The target was the KfrA N-terminal DNA-binding domain-containing protein from Burkholderiales.

Target sequence: MTNQYPEVLARLRTDISLTVERLHAGTSPSEIANGLLAQGLTTMEIVIVFREATGASIRDLKGFGQWWSERGVTDRDAFDSWAAKAFLQ

Starting antibody Fv, numbered sequentially along each chain: VH: QVQLVQSGAEVKKPGASVKVSCKASGYSITDGIINWVRQAPGQGLEWMGLISPKFGMTNYAQKLQGRVTMTTDTSTSTAYMELRSLRSDDTAVYYCARSSGKTSFAYWGQGTLVTVSS VL: DIQMTQSPSSLSASVGDRVTITCKASQNIVTVLGWYQQKPGKAPKRLIYSFSNLDSGVPSRFSGSGSGTEFTLTISNLQPEDFATYYCQQSNIKTSTFGQGTKLEIK

A model of the two together, with the target as the first chain:
Amino acid sequence: MTNQYPEVLARLRTDISLTVERLHAGTSPSEIANGLLAQGLTTMEIVIVFREATGASIRDLKGFGQWWSERGVTDRDAFDSWAAKAFLQ
Amino acid sequence: QVQLVQSGAEVKKPGASVKVSCKASGYSITDGIINWVRQAPGQGLEWMGLISPKFGMTNYAQKLQGRVTMTTDTSTSTAYMELRSLRSDDTAVYYCARSSGKTSFAYWGQGTLVTVSS
Amino acid sequence: DIQMTQSPSSLSASVGDRVTITCKASQNIVTVLGWYQQKPGKAPKRLIYSFSNLDSGVPSRFSGSGSGTEFTLTISNLQPEDFATYYCQQSNIKTSTFGQGTKLEIK
């Protein structure tokens, strides 16, 4: 079986790097996540982007799906408060 | 136009502390992450740590854990870096660096020389 | 901890030359890699962010490339103002590491 994770990271490199830069500039996680969805990333790909951009563990990102629908994050304040505690600390 | 203005040079004895300030001029509070970087004479750049008041986040270089504290005063758009228990190998120019509206490390302060000698 | 190693440590070149500076990482870099220029007595200036994007006002003779563990800064048509020390830098939102620097001197 082929390990696809390195291929996924290569495909997502631009999204990961821009997410790092946007977070450095203070862009909210909800705005970033919804933007990635609008670009066609799957929920799992968006989680991977945040994992790599922040160094957070998968365990710390488990709550991601709690806020997520097919339209992305709609309660942005709640998501952003959770995200700050979960993976920006 | 954003400018970062740091406090002036300091001379300290071993065991003392130093607190360097970094003020953004011409602008109100930014949401961006503030990084601190130092450079010993004739040496390269060494990342010290970062602070984000928006995200409630601080992270320090492992080498400096326990000796460094980074804070902000958002009302004055000023970041601070305090280094305690100074040693002679802490002699360096200390820089702050801030993000622009889009990207990290876009703006750098002019540097603050801290000399630690007996 | 990611280590960043630059090569060469120094080089001499003439105005008009094309030079390449290499930065190697101890692990794959999937986040960001930047390039900085520093002249004596001055703060560093960013040249390149996110691997290959030129910062505002940086001449197009500067370019960045690379992936994985190996990255390059290329300076074409070297100008007198380009003689400086250059640093690569990797970061994510929590940590950052600089290379040890490459000094570019006039021949």
């Amino acid at each position: 079986m082929t390990n696809q994770y390195p291929e996924v990271l290569a495909r997502l490199r631009t999204d990961i790097s821009l997410t790092v830069e946007r977070l450095h500039a203070g862009t909210s996680p909800s705005e970033i996540a919804n933007g990635l969805l609008a670009q066609g990333l799957t929920t799992m790909e968006i989680v991977i982007v945040f994992r790599e951009a922040t160094g957070a563990s998968i365990r710390d990102l488990k709550g991601f799906g709690q806020w997520w629908s097919e339209r992305g994050v709609t309660d942005r304040d709640a998501f952003d408060s959770w995200a700050a505690k979960a993976f920006l600390q | 136009q954003v400018q970062l203005v740091q406090s002036g040079a300091e001379v300290k004895k071993p065991g003392a502390s130093v607190k360097v300030s970094c003020k953004a001029s011409g602008y109100s509070i930014t949401d961006g992450i503030i990084n601190w970087v130092r450079q010993a004479p004739g040496q390269g750049l060494e990342w010290m740590g970062l602070i984000s008041p928006k995200f409630g986040m601080t992270n320090y270089a492992q080498k400096l854990q326990g000796r460094v504290t980074m804070t902000t005063d958002t009302s004055t758009s000023t970041a601070y870096m305090e280094l305690r228990s100074l040693r002679s190998d802490d002699t360096a120019v200390y820089y702050c660096a801030r993000s622009s509206g889009k990207t990290s490390f876009a703006y750098w302060g002019q540097g603050t020389l801290v000399t630690v000698s007996s | 901890d990611i280590q960043m190693t630059q090569s060469p440590s120094s080089l001499s070149a003439s105005v008009g030359d094309r030079v390449t500076i290499t930065c190697k990482a101890s692990q794959n870099i999937v986040t960001v890699l930047g390039w900085y220029q520093q002249k004596p007595g001055k703060a560093p200036k960013r040249l390149i962010y996110s691997f290959s994007n030129l910062d505002s006002g940086v001449p197009s003779r500067f370019s960045g490339s690379g992936s994985g563990t190996e990255f390059t800064l290329t300076i074409s048509n070297l100008q007198p103002e380009d003689f400086a020390t250059y640093y690569c830098q990797q970061s994510n939102i929590k940590t950052s590491t600089f290379g040890q620097g490459t000094k570019l001197e006039i021949k």

None of these binders was made or assayed; all structures and binding effects are predictions.

## Variant 1

VH I33P altered a CDR-H1 residue that packed against target His24 and shared a backbone hydrogen bond with it, while VH M57I replaced a contact with target Leu88. The variant was a far poorer predicted binder than the starting design, with no reliable pose. Proline lacks an amide hydrogen, so it may have broken that backbone bond.

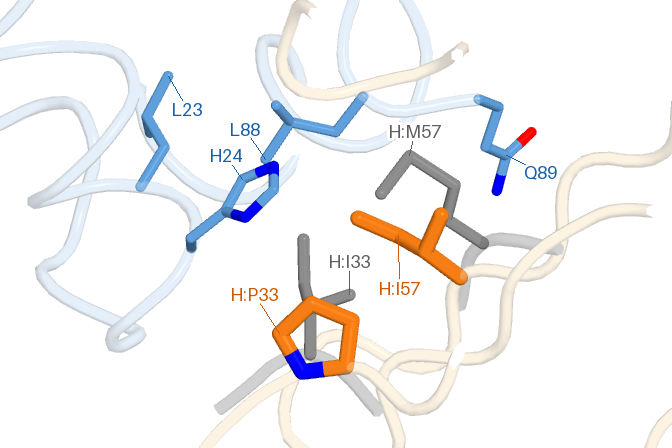
VH I33P and M57I near target His24 and Leu88, with old side chains gray, new ones orange and target residues blue. Only one of the repeated predictions is pictured each time, with dashes for its possible hydrogen bonds; the discussion ignores those that don't recur across predictions.

## Variant 2

VH G32Y and K54Y changed residues beside target Gly26, whose backbone VH Lys54 hydrogen-bonded. VL I93N replaced an isoleucine lying against target Leu23, His24, Thr54 and Leu88. The combination was computed to be highly unfavorable. Its placement was uncertain, but polar asparagine plausibly suited that leucine-lined patch poorly.

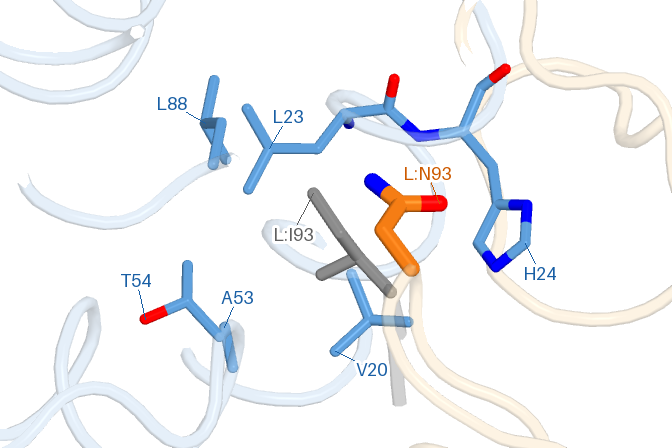
VL I93N overlaid on the lead's pose, near target Leu23, His24, Thr54 and Leu88.

## Variant 3

VH F55Y added a hydroxyl to a ring touching target Leu23, Gly26 and Leu88. VH S104G removed a side chain hydrogen-bonded to target Glu21, and VL V32F enlarged one against target Ser17, Val20 and Glu21. This variant was far inferior by the score and could not be docked convincingly. Lost bonding or crowding around Glu21 may have contributed.

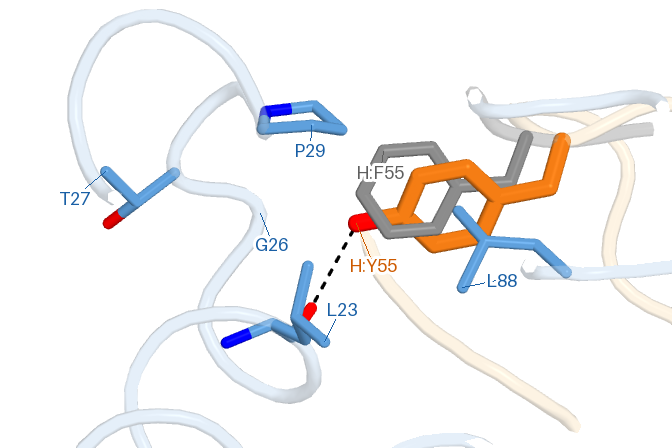
VH F55Y beside target Leu23, Gly26, Pro29 and Leu88.

## Variant 4

VH Lys102 grazed target Glu21, Arg22 and Ala25, and the backbone of VL Asn92 hydrogen-bonded to target His24. With VH K102Y and VL N92Y, the Fv was expected to be a much weaker binder. No dependable pose emerged; perhaps there was too little room for the rings.

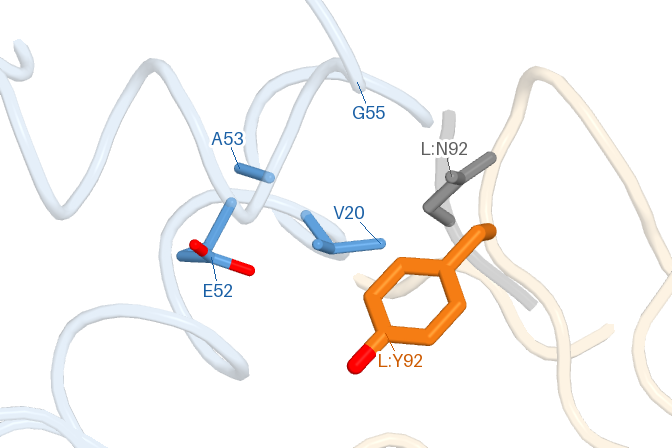
VL N92Y overlaid on the lead's pose, near target Val20, Glu52 and Ala53.

## Variant 5

VH F55L removed the ring beside target Leu23 and Leu88, VH T103F enlarged a contact with target Glu21, and VL T31V altered one with target Ile16 and Val20. The result was a much poorer predicted binder, lacking a credible pose. Hydrophobic replacements alone apparently did not ensure a fit.

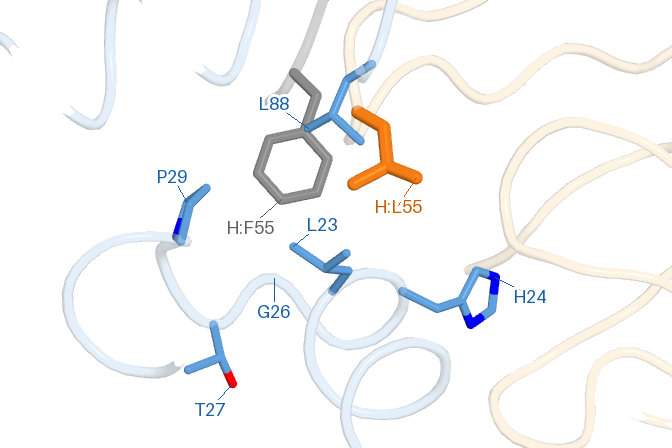
VH F55L near target Leu23, Pro29 and Leu88.

## Variant 6

VH N35G and VL F51I changed residues that respectively brushed target His24 and packed on target Arg13. VL K94R replaced a lysine bonded to the backbones of target Thr54 and Phe87. Together they were computed to be very unfavorable. Arginine kept the charge but changed the geometry, although without a trustworthy pose the cause stayed open.

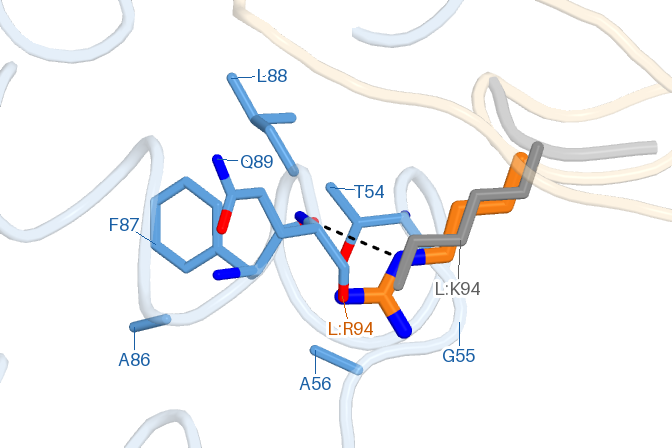
VL K94R near target Thr54, Phe87 and Leu88.

## Variant 7

VL K94R returned, now with VH I33A, which trimmed the side chain on target His24, and VL T31N, beside target Ile16 and Val20. By the score, this set was greatly inferior, and its pose was unresolved. Reduced nonpolar packing could explain this as readily as the arginine.

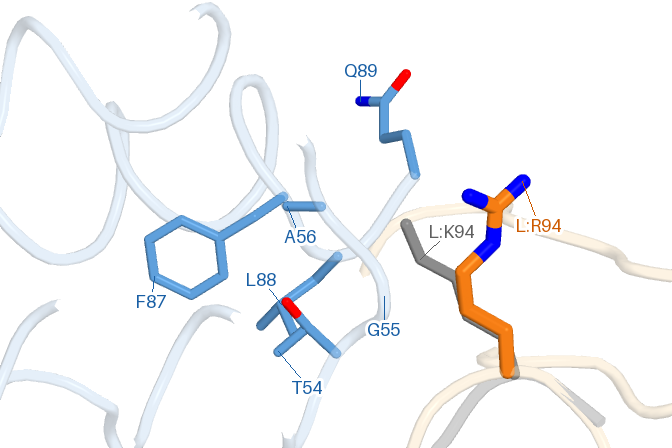
VL K94R overlaid on the lead's pose, near target Thr54, Phe87 and Leu88.

## Variant 8

VH S99N enlarged a serine bonded to the backbone of target His24, VH S100D put a charge near target Ala25, and VL F51L removed the ring on target Arg13. A far weaker binder was expected, and no pose was convincing. As in variant 6, losing an aromatic face against arginine was one possible cost.

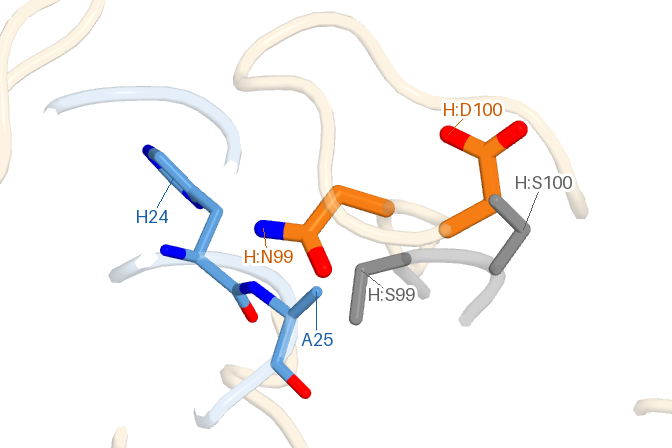
VH S99N and S100D overlaid on the lead's pose, near target His24 and Ala25.

## Variant 9

VH I33V shortened the side chain on target His24. VH G101S and VL S91L changed residues that only skimmed the target, at Ala25 and at Val20 and His24 respectively. This was a better predicted binder, and it became the current lead.

VH Val33 preserved the packing and backbone bond, while VL Leu91 added packing on His24. Elsewhere, VH Phe55 reached target Pro29 and VL Ser50 bonded to target Ser17, although VL Val30 lost contacts. Fuller enclosure of the histidine probably helped, but no mutation was tested alone.

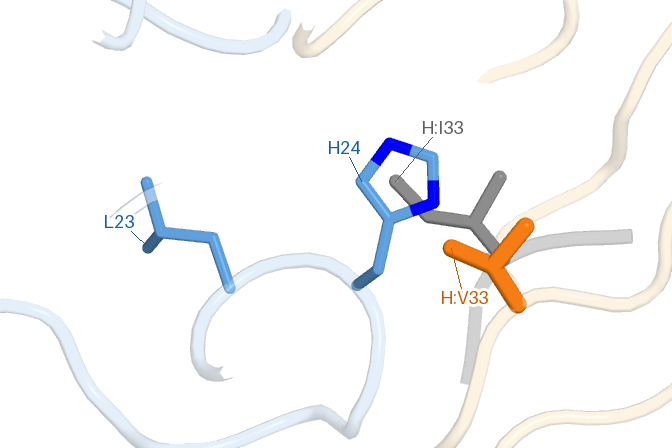
VH I33V beside target Leu23 and His24.

## Variant 10

VH D31S removed a charge lying lightly against target Ala25 and Gly26. VH S99P replaced a serine that bonded to the backbone of target His24 and packed on Ala25. The pair proved superior by the score and was carried forward.

VH Pro99 gave up the hydrogen bond but packed on both His24 and Ala25, while VH Ser31 remained peripheral. Proline may have stiffened CDR-H3 while fitting the end of this target helix.

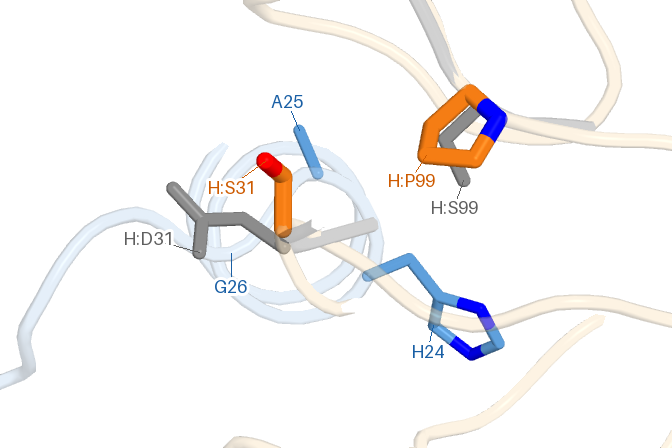
VH S99P and D31S near target His24, Ala25 and Gly26.

## Variant 11

VH G32A enlarged a glycine skirting target His24 to Gly26, and VH G56L replaced one without a steady contact. VL V32I lengthened the side chain on target Ser17, Val20 and Glu21. Against the current lead, the variant was computed to be strongly unfavorable.

VH Ala32 packed on Ala25 and VL Ile32 kept its neighbors, but VH Ser104 lost its hydrogen bonds to Glu21. Added bulk may have displaced this polar anchor.

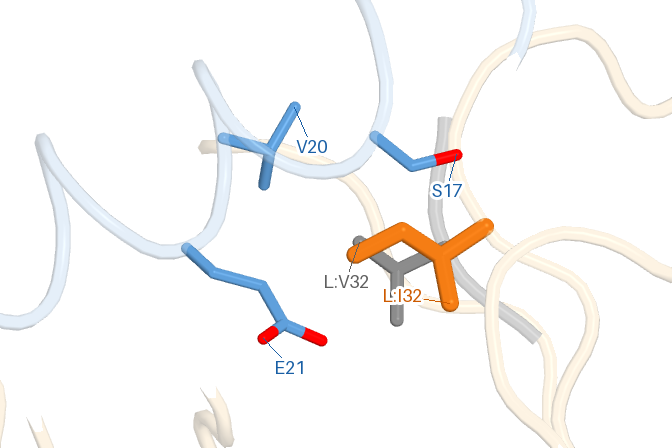
VL V32I against target Ser17, Val20 and Glu21.

## Variant 12

VH F55Y altered the ring on target Leu23 and Pro29, VH P99E put a charge against target His24 and Ala25, and VL V32S shrank the contact with target Ser17, Val20 and Glu21. The Fv was expected to be a much weaker binder.

It docked differently: VH Tyr55 took over the patch VL Val32 had covered, and VH Glu99 formed a salt bridge with target Arg22. The more polar residues seemingly could not sustain the original fit.

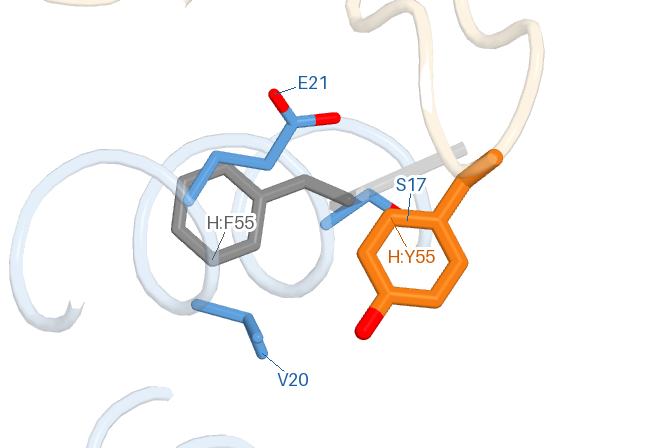
VH F55Y near target Ser17, Val20 and Glu21, with the lead superposed on the variant's pose.

## Variant 13

VL T31A trimmed a residue that packed on target Val20 and bonded through its backbone to Ser17. VL N53K changed a position with no stable contact. VL I93Y replaced an isoleucine touching target Leu23 and Thr54 and backbone-bonded to His24. The outcome was a better predicted binder, which took over as the current lead.

VL Tyr93 extended its packing to His24 and Leu88 and added bonds to the backbones of target Ala53 and Leu88. VL Ala31 kept its backbone bond, and VL Lys53 just reached target Thr14. The ring probably filled its patch better, outweighing lost VL contacts with target Glu21, though its effect was not isolated.

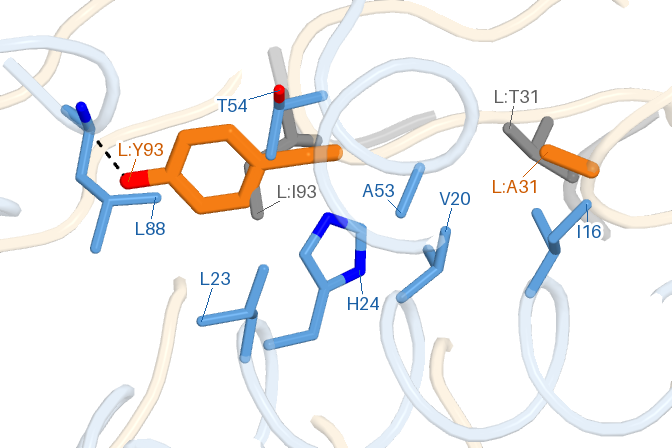
VL I93Y and T31A near target Val20, Leu23, His24, Thr54 and Leu88.

## Variant 14

VH L50Y and VL N92S changed residues at the fringe of target His24, while VL S50T added a methyl to a serine bonded to target Ser17. The variant was far inferior by the score. With no reliable pose, the contacts offered no explanation.

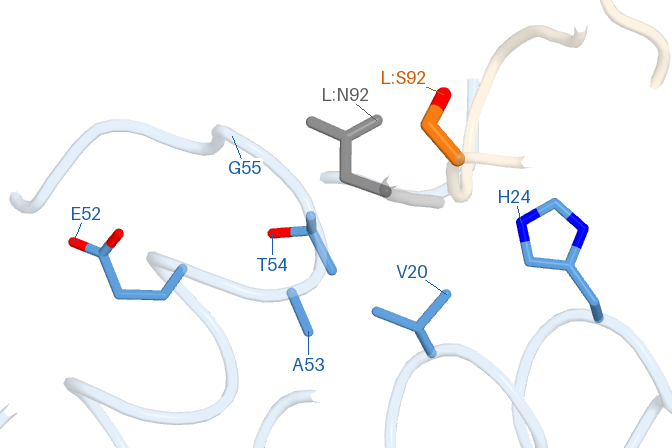
VL N92S near target Val20, His24 and Glu52.

## Variant 15

VH S31N altered a residue backbone-bonded to target Gly26, and VL Y49M one grazing target Leu18. VL Y93F removed the hydroxyl bonded to the backbone of target Leu88. Predicted binding was essentially unchanged, so the current lead stayed.

VL Phe93 retained the packing and its own backbone bonds. The ring therefore seemed more important than the hydroxyl, although new contacts, including VL Lys94 with target Phe87, may have compensated.

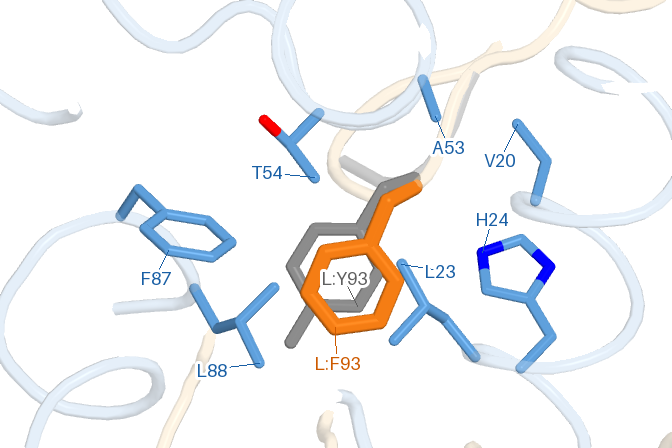
VL Y93F among target Leu23, His24, Thr54 and Leu88.

## Variant 16

VH L50Y and S101A changed residues in slight contact with target His24 and Ala25, respectively. This pair was computed to be highly unfavorable.

VH Tyr50 packed on His24, but VH Phe55 left target Leu23 and VL Tyr93 lost its bond to target Leu88. The added ring may have pushed its neighbors aside, which would also fit variant 14.

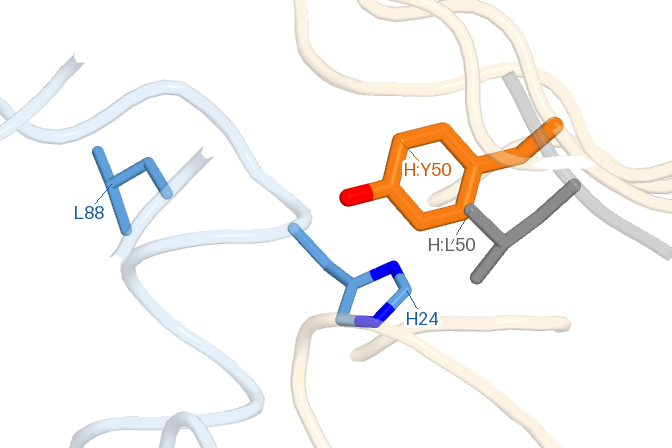
VH L50Y near target His24 and Leu88.

## What the target favored

Variant 13 was the best overall, a far better predicted binder than the start, with a confidently modelled interface. It carried VH D31S, I33V, S99P and G101S, and VL T31A, S91L, N53K and I93Y.

Final sequence: VH: QVQLVQSGAEVKKPGASVKVSCKASGYSITSGVINWVRQAPGQGLEWMGLISPKFGMTNYAQKLQGRVTMTTDTSTSTAYMELRSLRSDDTAVYYCARPSSKTSFAYWGQGTLVTVSS VL: DIQMTQSPSSLSASVGDRVTITCKASQNIVAVLGWYQQKPGKAPKRLIYSFSKLDSGVPSRFSGSGSGTEFTLTISNLQPEDFATYYCQQLNYKTSTFGQGTKLEIK

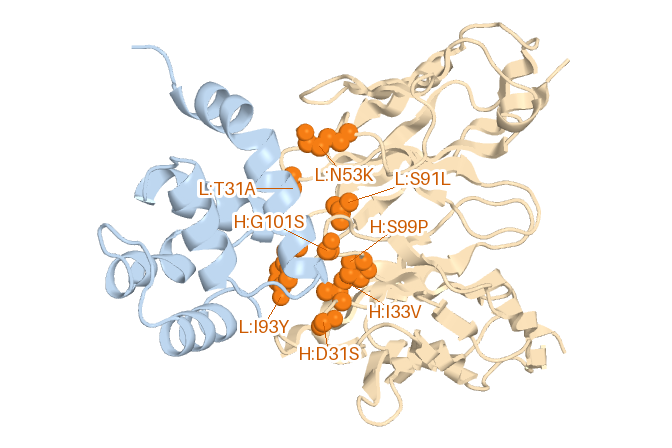
The final complex, with the target pale blue, the binder pale orange and changed side chains as orange spheres.

The predictions favored enclosing target His24 with compact residues, namely VH Val33, Pro99 and Ser104, while preserving backbone bonds to His24 and Gly26. The nonpolar patch around target Leu23 and Leu88 suited an aromatic ring at VL 93, with or without a hydroxyl, alongside VH Phe55 and Met57.

Target Glu21 was best served by polar partners: VH Ser104 and, in the final model, a salt bridge from VL Arg46. Small residues at VL 31, 32 and 50 fitted the helix face around target Ser17 and Val20, while VL Phe51 covered target Arg13.

The predictions disfavored variants with tyrosine at VH 50, arginine at VL 94, or replacements for VH Phe55, VL Val32 or VL Phe51. Because mutations always came in groups, these were cautions rather than individual verdicts. Overall, the modelled gains came with closer packing that kept the pose and the hydrogen bonds from VH Ser104 to target Glu21.